# Side-chain replacements in a nanobody designed against NapD

Target, the bacterial chaperone NapD: MPIAGVVILTREEMTSQVLNQLQNVENVTTYGVHKNNNIVAVFEGQTPKELERINDKLINEVPGILGIYPAYVNYEDVEEQND

Starting nanobody (numbered sequentially, not by an antibody scheme): QVQLQESGGGLVMTGGSLRLSCAVSGRTFGGYNYAWFRQAPGKEREFVSGMRQIDGATYSADSVKDRFTISRDKTKNTVYLQMNSLKPEDTAVYYCAAVNPFAFSTTFGEDDVKYWGQGTQVTVSS

The predicted pose of the binder on its target:
Amino acid sequence: MPIAGVVILTREEMTSQVLNQLQNVENVTTYGVHKNNNIVAVFEGQTPKELERINDKLINEVPGILGIYPAYVNYEDVEEQND
Amino acid sequence: QVQLQESGGGLVMTGGSLRLSCAVSGRTFGGYNYAWFRQAPGKEREFVSGMRQIDGATYSADSVKDRFTISRDKTKNTVYLQMNSLKPEDTAVYYCAAVNPFAFSTTFGEDDVKYWGQGTQVTVSS
């Protein structure tokens, strides 16, 4: 089952708003914020295309997201557990 | 919504060089992998070279591996294809592509392409 680790880059003044909205998004879990506007998150889906749909949904529907940057290569190396 | 615009195509003699550019506009340049494909007349479109965004790793088709180099300039949101030692069989329309970053393959297939550019013609004459 594909799981992607991502960094969600936000406008600094909107990071709290983005975090609040992400709590309502199915298959997205946040793990903290670095440098005030880098939200660490995990997307969980059945296929790479489902992960893409989650990415697109967030970009289109959540104001304040500047970009989402996948790091899934690291998760492929260790992927039985993504904390 | 990513928009891709190729430039730099043209006519070149065998053995010559060209550099193709792909200007990327839209919200998330850094959120996709990028690749070049080409389509010669009467043939199916084929992968040429690709770059994985997260680590910058590059992959090229065997037919171009030692002659073509994909690169990027993140400050200009631009992807490049440097083409050296051009041959007549390199004649094709070259397409820039934004590729699904969540695909697990290290090679790039058309099924993983989300956005295509309009293409730029490269013609290599004898």
């Amino acid at each position: 089952m594909p799981i992607a680790g991502v960094v969600i880059l936000t406008r600094e003044e909107m990071t709290s708003q983005v975090l609040n909205q992400l709590q309502n998004v199915e298959n997205v879990t946040t793990y903290g914020v670095h440098k005030n506007n880098n939200i660490v998150a995990v997307f969980e889906g059945q296929t790479p295309k489902e992960l893409e749909r989650i990415n697109d949904k967030l970009i289109n529907e959540v104001p304040g997201i500047l970009g989402i940057y996948p790091a899934y290569v690291n998760y492929e190396d260790v992927e039985e557990q993504n904390d | 919504q990513v928009q891709l615009q190729e430039s730099g195509g043209g006519l070149v003699m065998t053995g010559g060089s060209l550099r193709l550019s792909c200007a990327v506009s839209g919200r998330t340049f850094g959120g996709y992998n990028y690749a070049w494909f080409r389509q010669a007349p009467g043939k199916e479109r084929e992968f040429v070279s690709g770059m994985r965004q997260i680590d910058g790793a590059t992959y090229s088709a065997d037919s171009v591996k030692d002659r073509f180099t994909i690169s990027r300039d993140k400050t200009k949101n631009t992807v490049y294809l440097q083409m050296n030692s051009l041959k007549p069989e390199d004649t094709a329309v070259y397409y820039c592509a934004a590729v699904n970053p969540f695909a697990f393959s290290t090679t790039f297939g058309e099924d993983d392409v989300k956005y295509w550019g309009q293409g730029t013609q490269v013609t290599v004459s004898s």

Binding was never measured, and all structures and outcomes described here are computed predictions.

## Round 1: K114F

K114F was predicted to be deleterious relative to the starting design. In the binder's CDR3, K114 had formed a salt bridge with D56 on a target helix, and with phenylalanine there the nanobody could not be placed reliably. An aromatic ring cannot pair with a carboxylate as lysine does, which probably accounted for the loss.

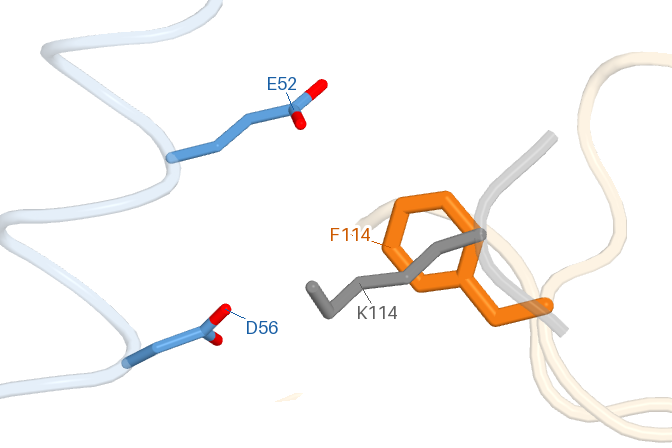
K114F with target E52 and D56, showing the old side chain in gray, the new one in orange and target residues in blue. Only one of the repeated predictions is pictured each time, with dashes for its possible hydrogen bonds; the discussion ignores those that don't recur across predictions.

## Round 2: N100S

N100S came out behind in the prediction, leaving the starting design as the current lead. CDR3 residue N100 had rested against target E52, whereas the serine variant had no dependable binding mode. Serine is also polar but is shorter, and may have been unable to reach the target helix.

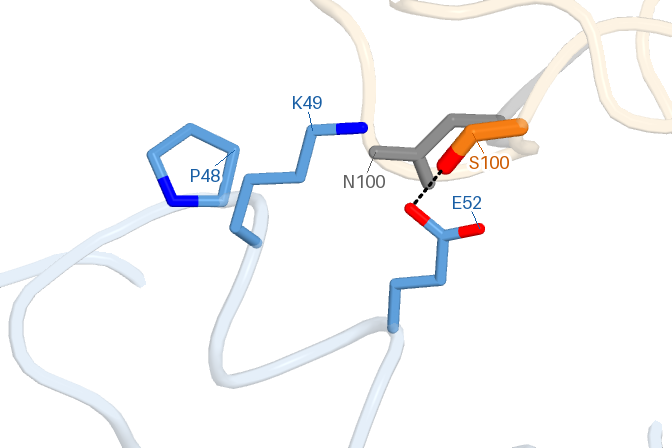
N100S beside target P48, K49 and E52.

## Round 3: F29H

F29H came out far ahead in the prediction and became the current lead. In CDR1, F29 had made no consistent contact with the target, while histidine grazed the target strand at L66, G67, I68 and Y69. Such light contacts did not fully explain so large a gain. A smaller ring able to donate and accept hydrogen bonds may suit the strand's backbone better than a phenyl group does.

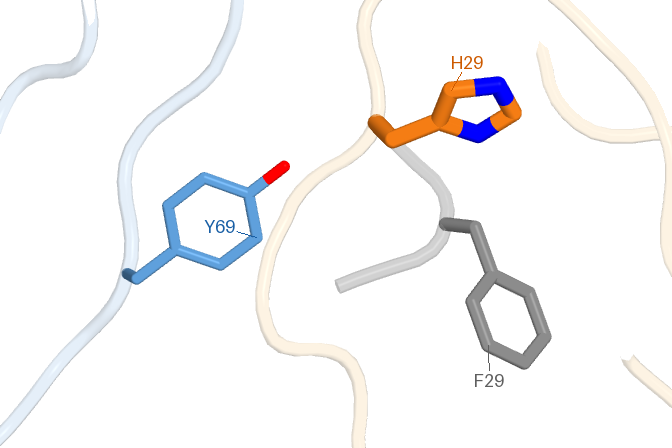
F29H with target Y69.

## Round 4: F102P

The prediction for F102P was strongly deleterious. F102 of CDR3 had nestled between target strand residues A4, V6, F43 and P70 and helix residues P48, L51, E52 and N55, with a backbone hydrogen bond to target Y75. The proline variant found no convincing position. Proline lacks both the bulk to fill this largely hydrophobic pocket and a backbone NH, and it may also have distorted the loop.

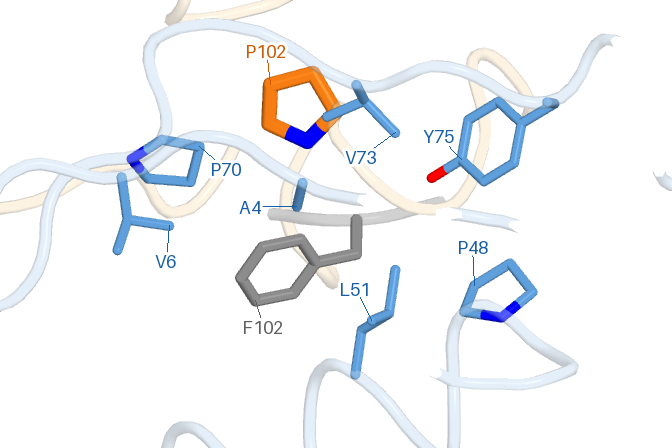
F102P, laid onto the earlier design's pose, with target A4, V6, P48, L51, P70, V73 and Y75.

## Round 5: A103G

A103G fell behind the current lead in the prediction. The CDR3 alanine had lightly brushed target P48 and Y75, and glycine kept only the faint contact with P48. Removing the methyl group may have cost a little packing and loosened the backbone next to binder F102.

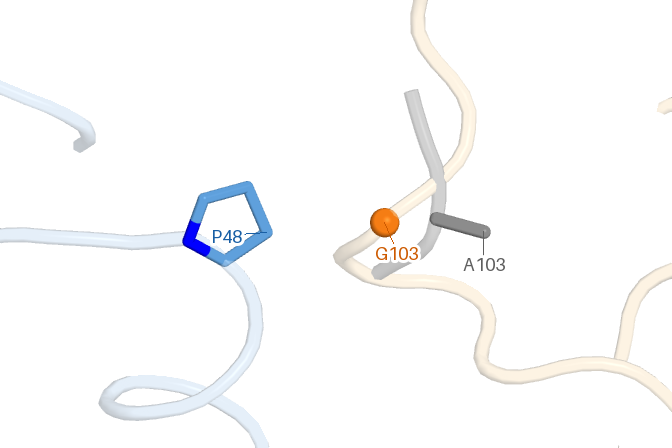
A103G near target P48.

## Round 6: N100Y

N100Y was deleterious in the prediction. In the current lead, binder N100 both lay against target E52 and hydrogen-bonded to the backbone of target P48, but tyrosine retained only the E52 contact. The backbone hydrogen bond from binder D111 to target K49 also disappeared, although binder I54 gained packing on target A71. Together with the serine result, this suggested that the site favors the length and amide group of asparagine.

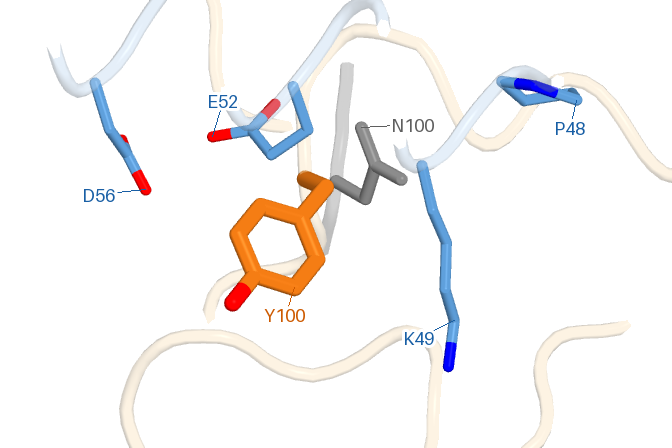
N100Y with target P48, K49, E52 and D56.

## Round 7: F104W

F104W was predicted to be neutral and was not carried forward. Either aromatic side chain at this CDR3 position leaned on target Y75. The larger indole found no additional partner, so its extra surface was apparently tolerated without being used.

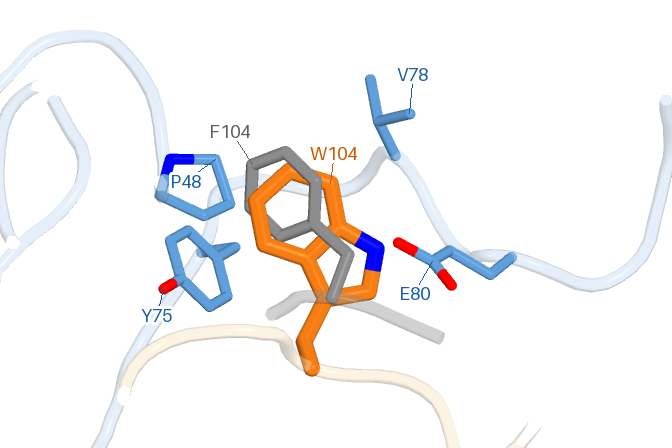
F104W with target P48, Y75, V78 and E80.

## Round 8: K114H

With K114H, the design came out far behind in the prediction. The lysine's salt bridge to target D56 was removed, and no reliable complex emerged. Histidine is shorter than lysine and mostly uncharged at neutral pH. As with phenylalanine, the likely problem was the absence of a positive charge within reach of the aspartate.

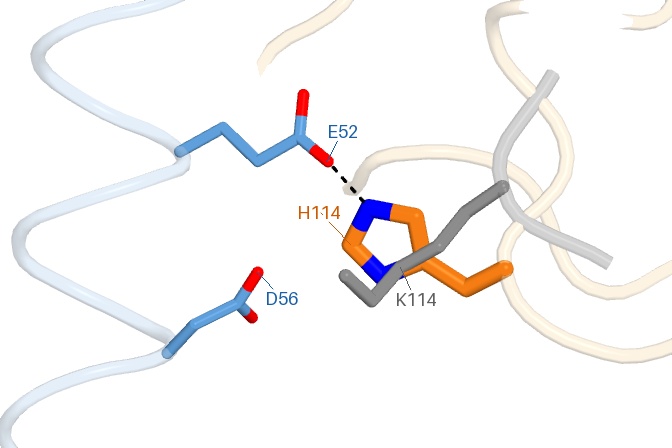
K114H beside target E52 and D56.

## Round 9: P101L

P101L had a deleterious predicted effect. Leucine preserved this CDR3 position's packing against target P70, and binder I54 picked up contacts with target A71 and Y72. However, the adjacent binder F102 lost its contacts with target V6 and P70. A bulkier side chain on a less constrained backbone may have shifted the aromatic ring in its pocket.

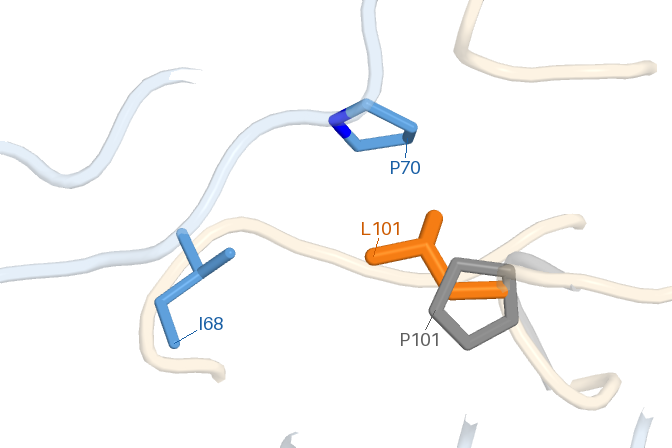
P101L with target I68 and P70.

## Round 10: P101T

P101T was predicted to be strongly deleterious. Where proline had sat against target P70, threonine left the binding arrangement uncertain. Both replacements at binder position 101 removed the ring that restricts the backbone. Threonine may have fared worse because, being small and polar, it also offered less hydrophobic contact than leucine.

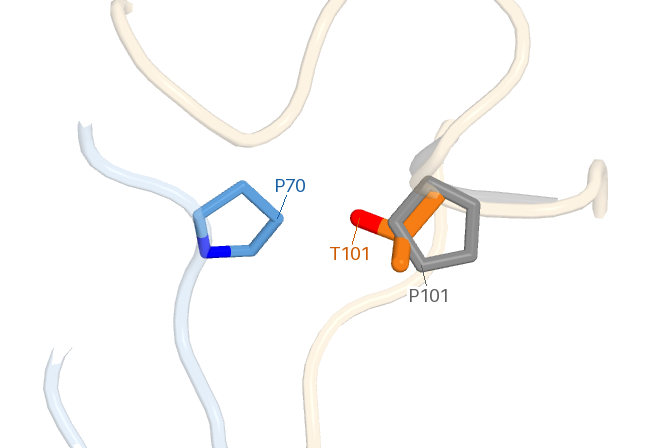
P101T next to target P70.

## Round 11: H29F + A103V

The combination H29F + A103V came out behind in the prediction, and neither replacement was kept. Restoring phenylalanine in CDR1 removed the light contacts with target L66 through Y69. In CDR3, valine packed against target E52, in place of alanine's glancing contacts with target P48 and Y75, and binder I54 gained target A71 and Y72. Round 3 made the loss of histidine the likelier cause, but the effect of valine was not isolated.

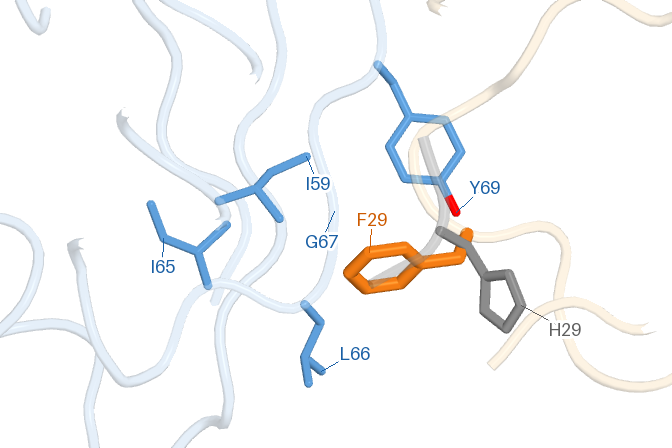
H29F with target I59, I65, L66, G67 and Y69.

## Round 12: F102I

F102I dropped far behind the current lead in the prediction. Phenylalanine had filled the pocket between the target's helix and strands, whereas the isoleucine variant could not be docked with confidence. Hydrophobicity alone therefore seemed insufficient. A shorter, β-branched side chain probably cannot match the reach and flat shape of an aromatic ring.

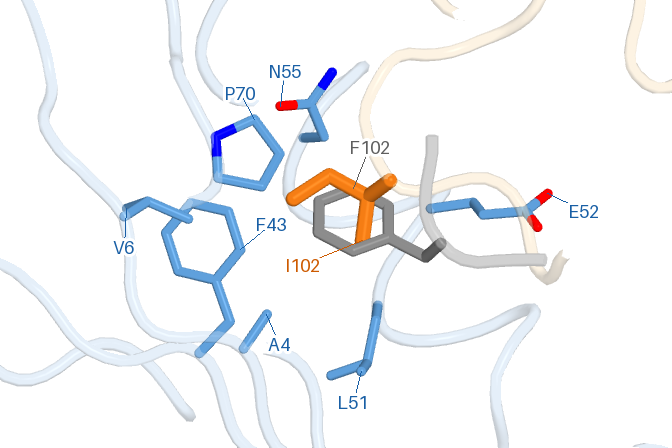
F102I among target A4, V6, F43, L51, E52, N55 and P70.

## Round 13: F102Y + A103V

F102Y + A103V was predicted to be beneficial, and both replacements joined H29 in the current lead. Tyrosine kept all the pocket contacts of phenylalanine and the backbone hydrogen bond to target Y75, while adding a hydrogen bond to target N55. Valine packed against target P48, which alanine had only skimmed. The new hydroxyl and the larger nonpolar neighbor were both plausible contributors, but neither was tested alone.

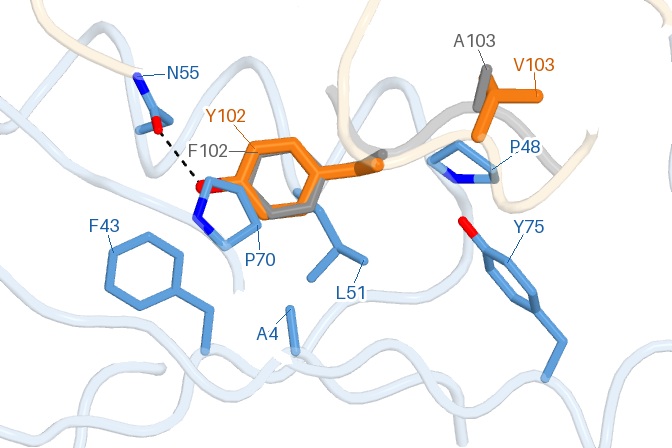
F102Y + A103V with target A4, F43, P48, L51, N55, P70 and Y75.

## Round 14: R52N

R52N came out ahead in the prediction and was carried forward. Neither arginine nor asparagine at this CDR2 position held a persistent contact with the target, so direct interactions did not explain the gain. Nearby, binder I54 acquired packing on target Y72. Removing a long, charged side chain may have let the loop settle against the target strand.

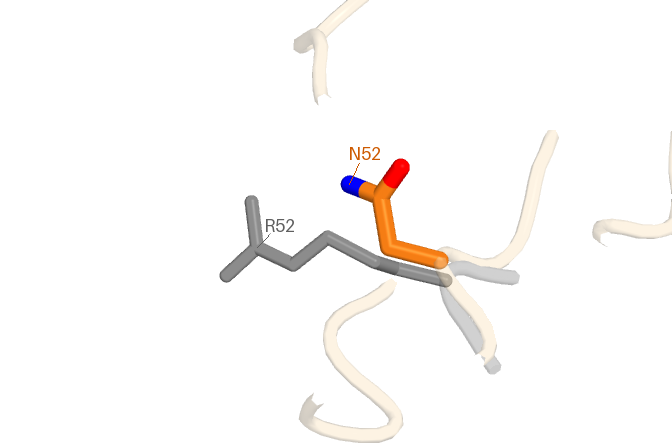
R52N, with no target residue close enough to be drawn.

## Round 15: G31V

The predicted effect of G31V was beneficial, and it was added to the current lead. Glycine in CDR1 had made only marginal contact with target I68 and Y69, whereas valine packed against Y69. Its branched, nonpolar side chain probably covered a part of the aromatic ring that glycine had left exposed.

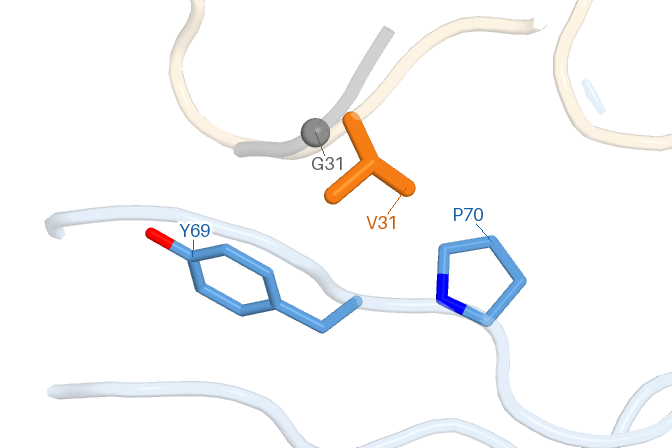
G31V beside target Y69 and P70.

## Round 16: Y102H

Y102H was strongly deleterious in the prediction. Tyrosine had combined extensive pocket packing with a hydrogen bond to target N55, and histidine yielded no trustworthy placement. Although aromatic and able to form hydrogen bonds, imidazole was probably too small and polar for a site lined by target A4, V6, F43 and L51.

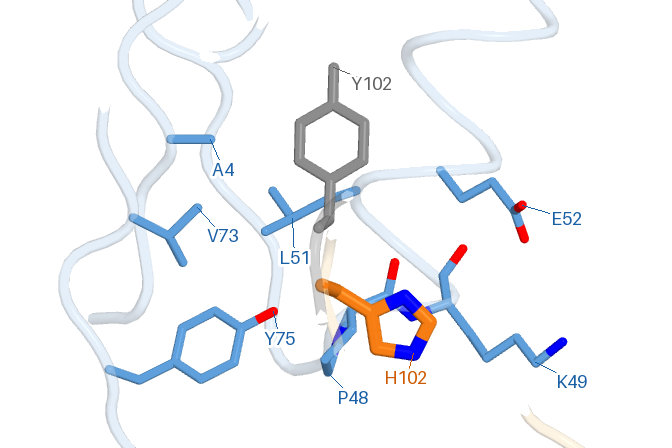
Y102H, laid onto the earlier design's pose, with target A4, P48, K49, L51, E52, V73 and Y75.

## Round 17: D111E

D111E came out level with the current lead in the prediction, and aspartate was retained. Both residues at this CDR3 position made a backbone hydrogen bond to target K49. Because the interaction used the binder's main chain and the charge was unchanged, an extra methylene group presumably mattered little.

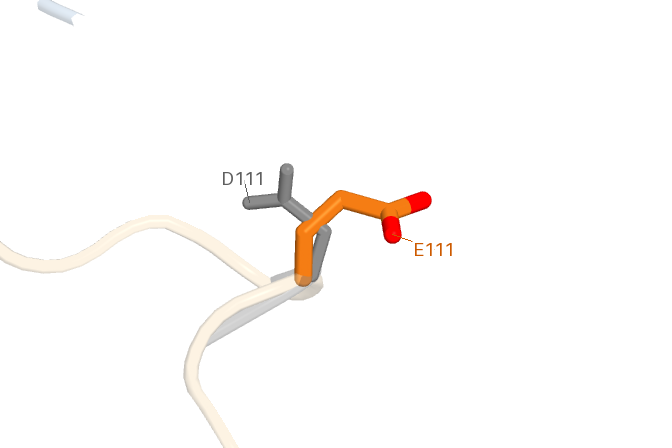
D111E, with no target residue near enough to be shown.

## Final design: F29H + G31V + R52N + F102Y + A103V

The best design overall was the one reached in round 15: QVQLQESGGGLVMTGGSLRLSCAVSGRTHGVYNYAWFRQAPGKEREFVSGMNQIDGATYSADSVKDRFTISRDKTKNTVYLQMNSLKPEDTAVYYCAAVNPYVFSTTFGEDDVKYWGQGTQVTVSS

It came out far ahead of the starting nanobody in the prediction, and its interface was modelled with confidence.

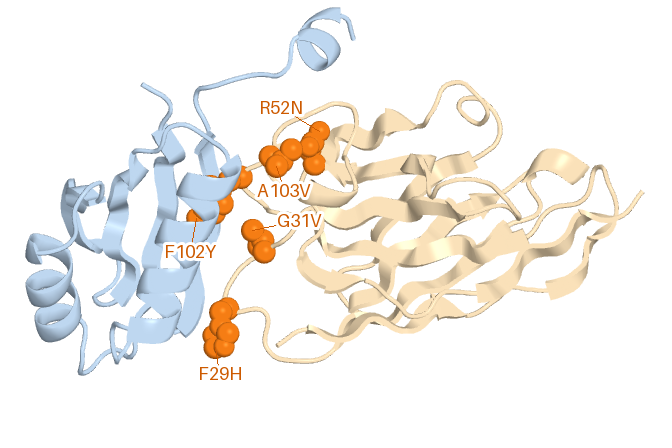
The final complex, with the target in pale blue, the binder in pale orange and side chains that differ from the start as orange spheres.

## What the predictions favored against NapD

The predictions favored a large aromatic residue at binder position 102, seated in the pocket formed by target A4, V6, F43, P48, L51, E52, N55 and P70. Phenylalanine fitted, and tyrosine, which also hydrogen-bonded to N55, did better when paired with binder V103 against target P48. In the same loop, proline was preferred at 101, against target P70, and asparagine at 100, bonded to the backbone of target P48. Position 114 called for lysine, probably for its charge opposite target D56. Positions 104 and 111 tolerated conservative replacements without gain.

CDR1 and CDR2 covered the adjoining target strand. Histidine was strongly favored over phenylalanine at binder position 29, and in the final model it packed against target I59, hydrogen-bonded to the backbone of L66 and paired main chain to main chain with I68. Valine at 31 supplied nonpolar contact with target Y69, and asparagine was preferred to arginine at 52, apparently indirectly. Binder Q53 bonded to the backbone of target P70 and binder I54 lay across target A71, Y72 and V73, though neither was varied.

The predictions disfavored proline, isoleucine or histidine at binder position 102, leucine or threonine at 101, serine or tyrosine at 100, glycine at 103, and phenylalanine or histidine at 114.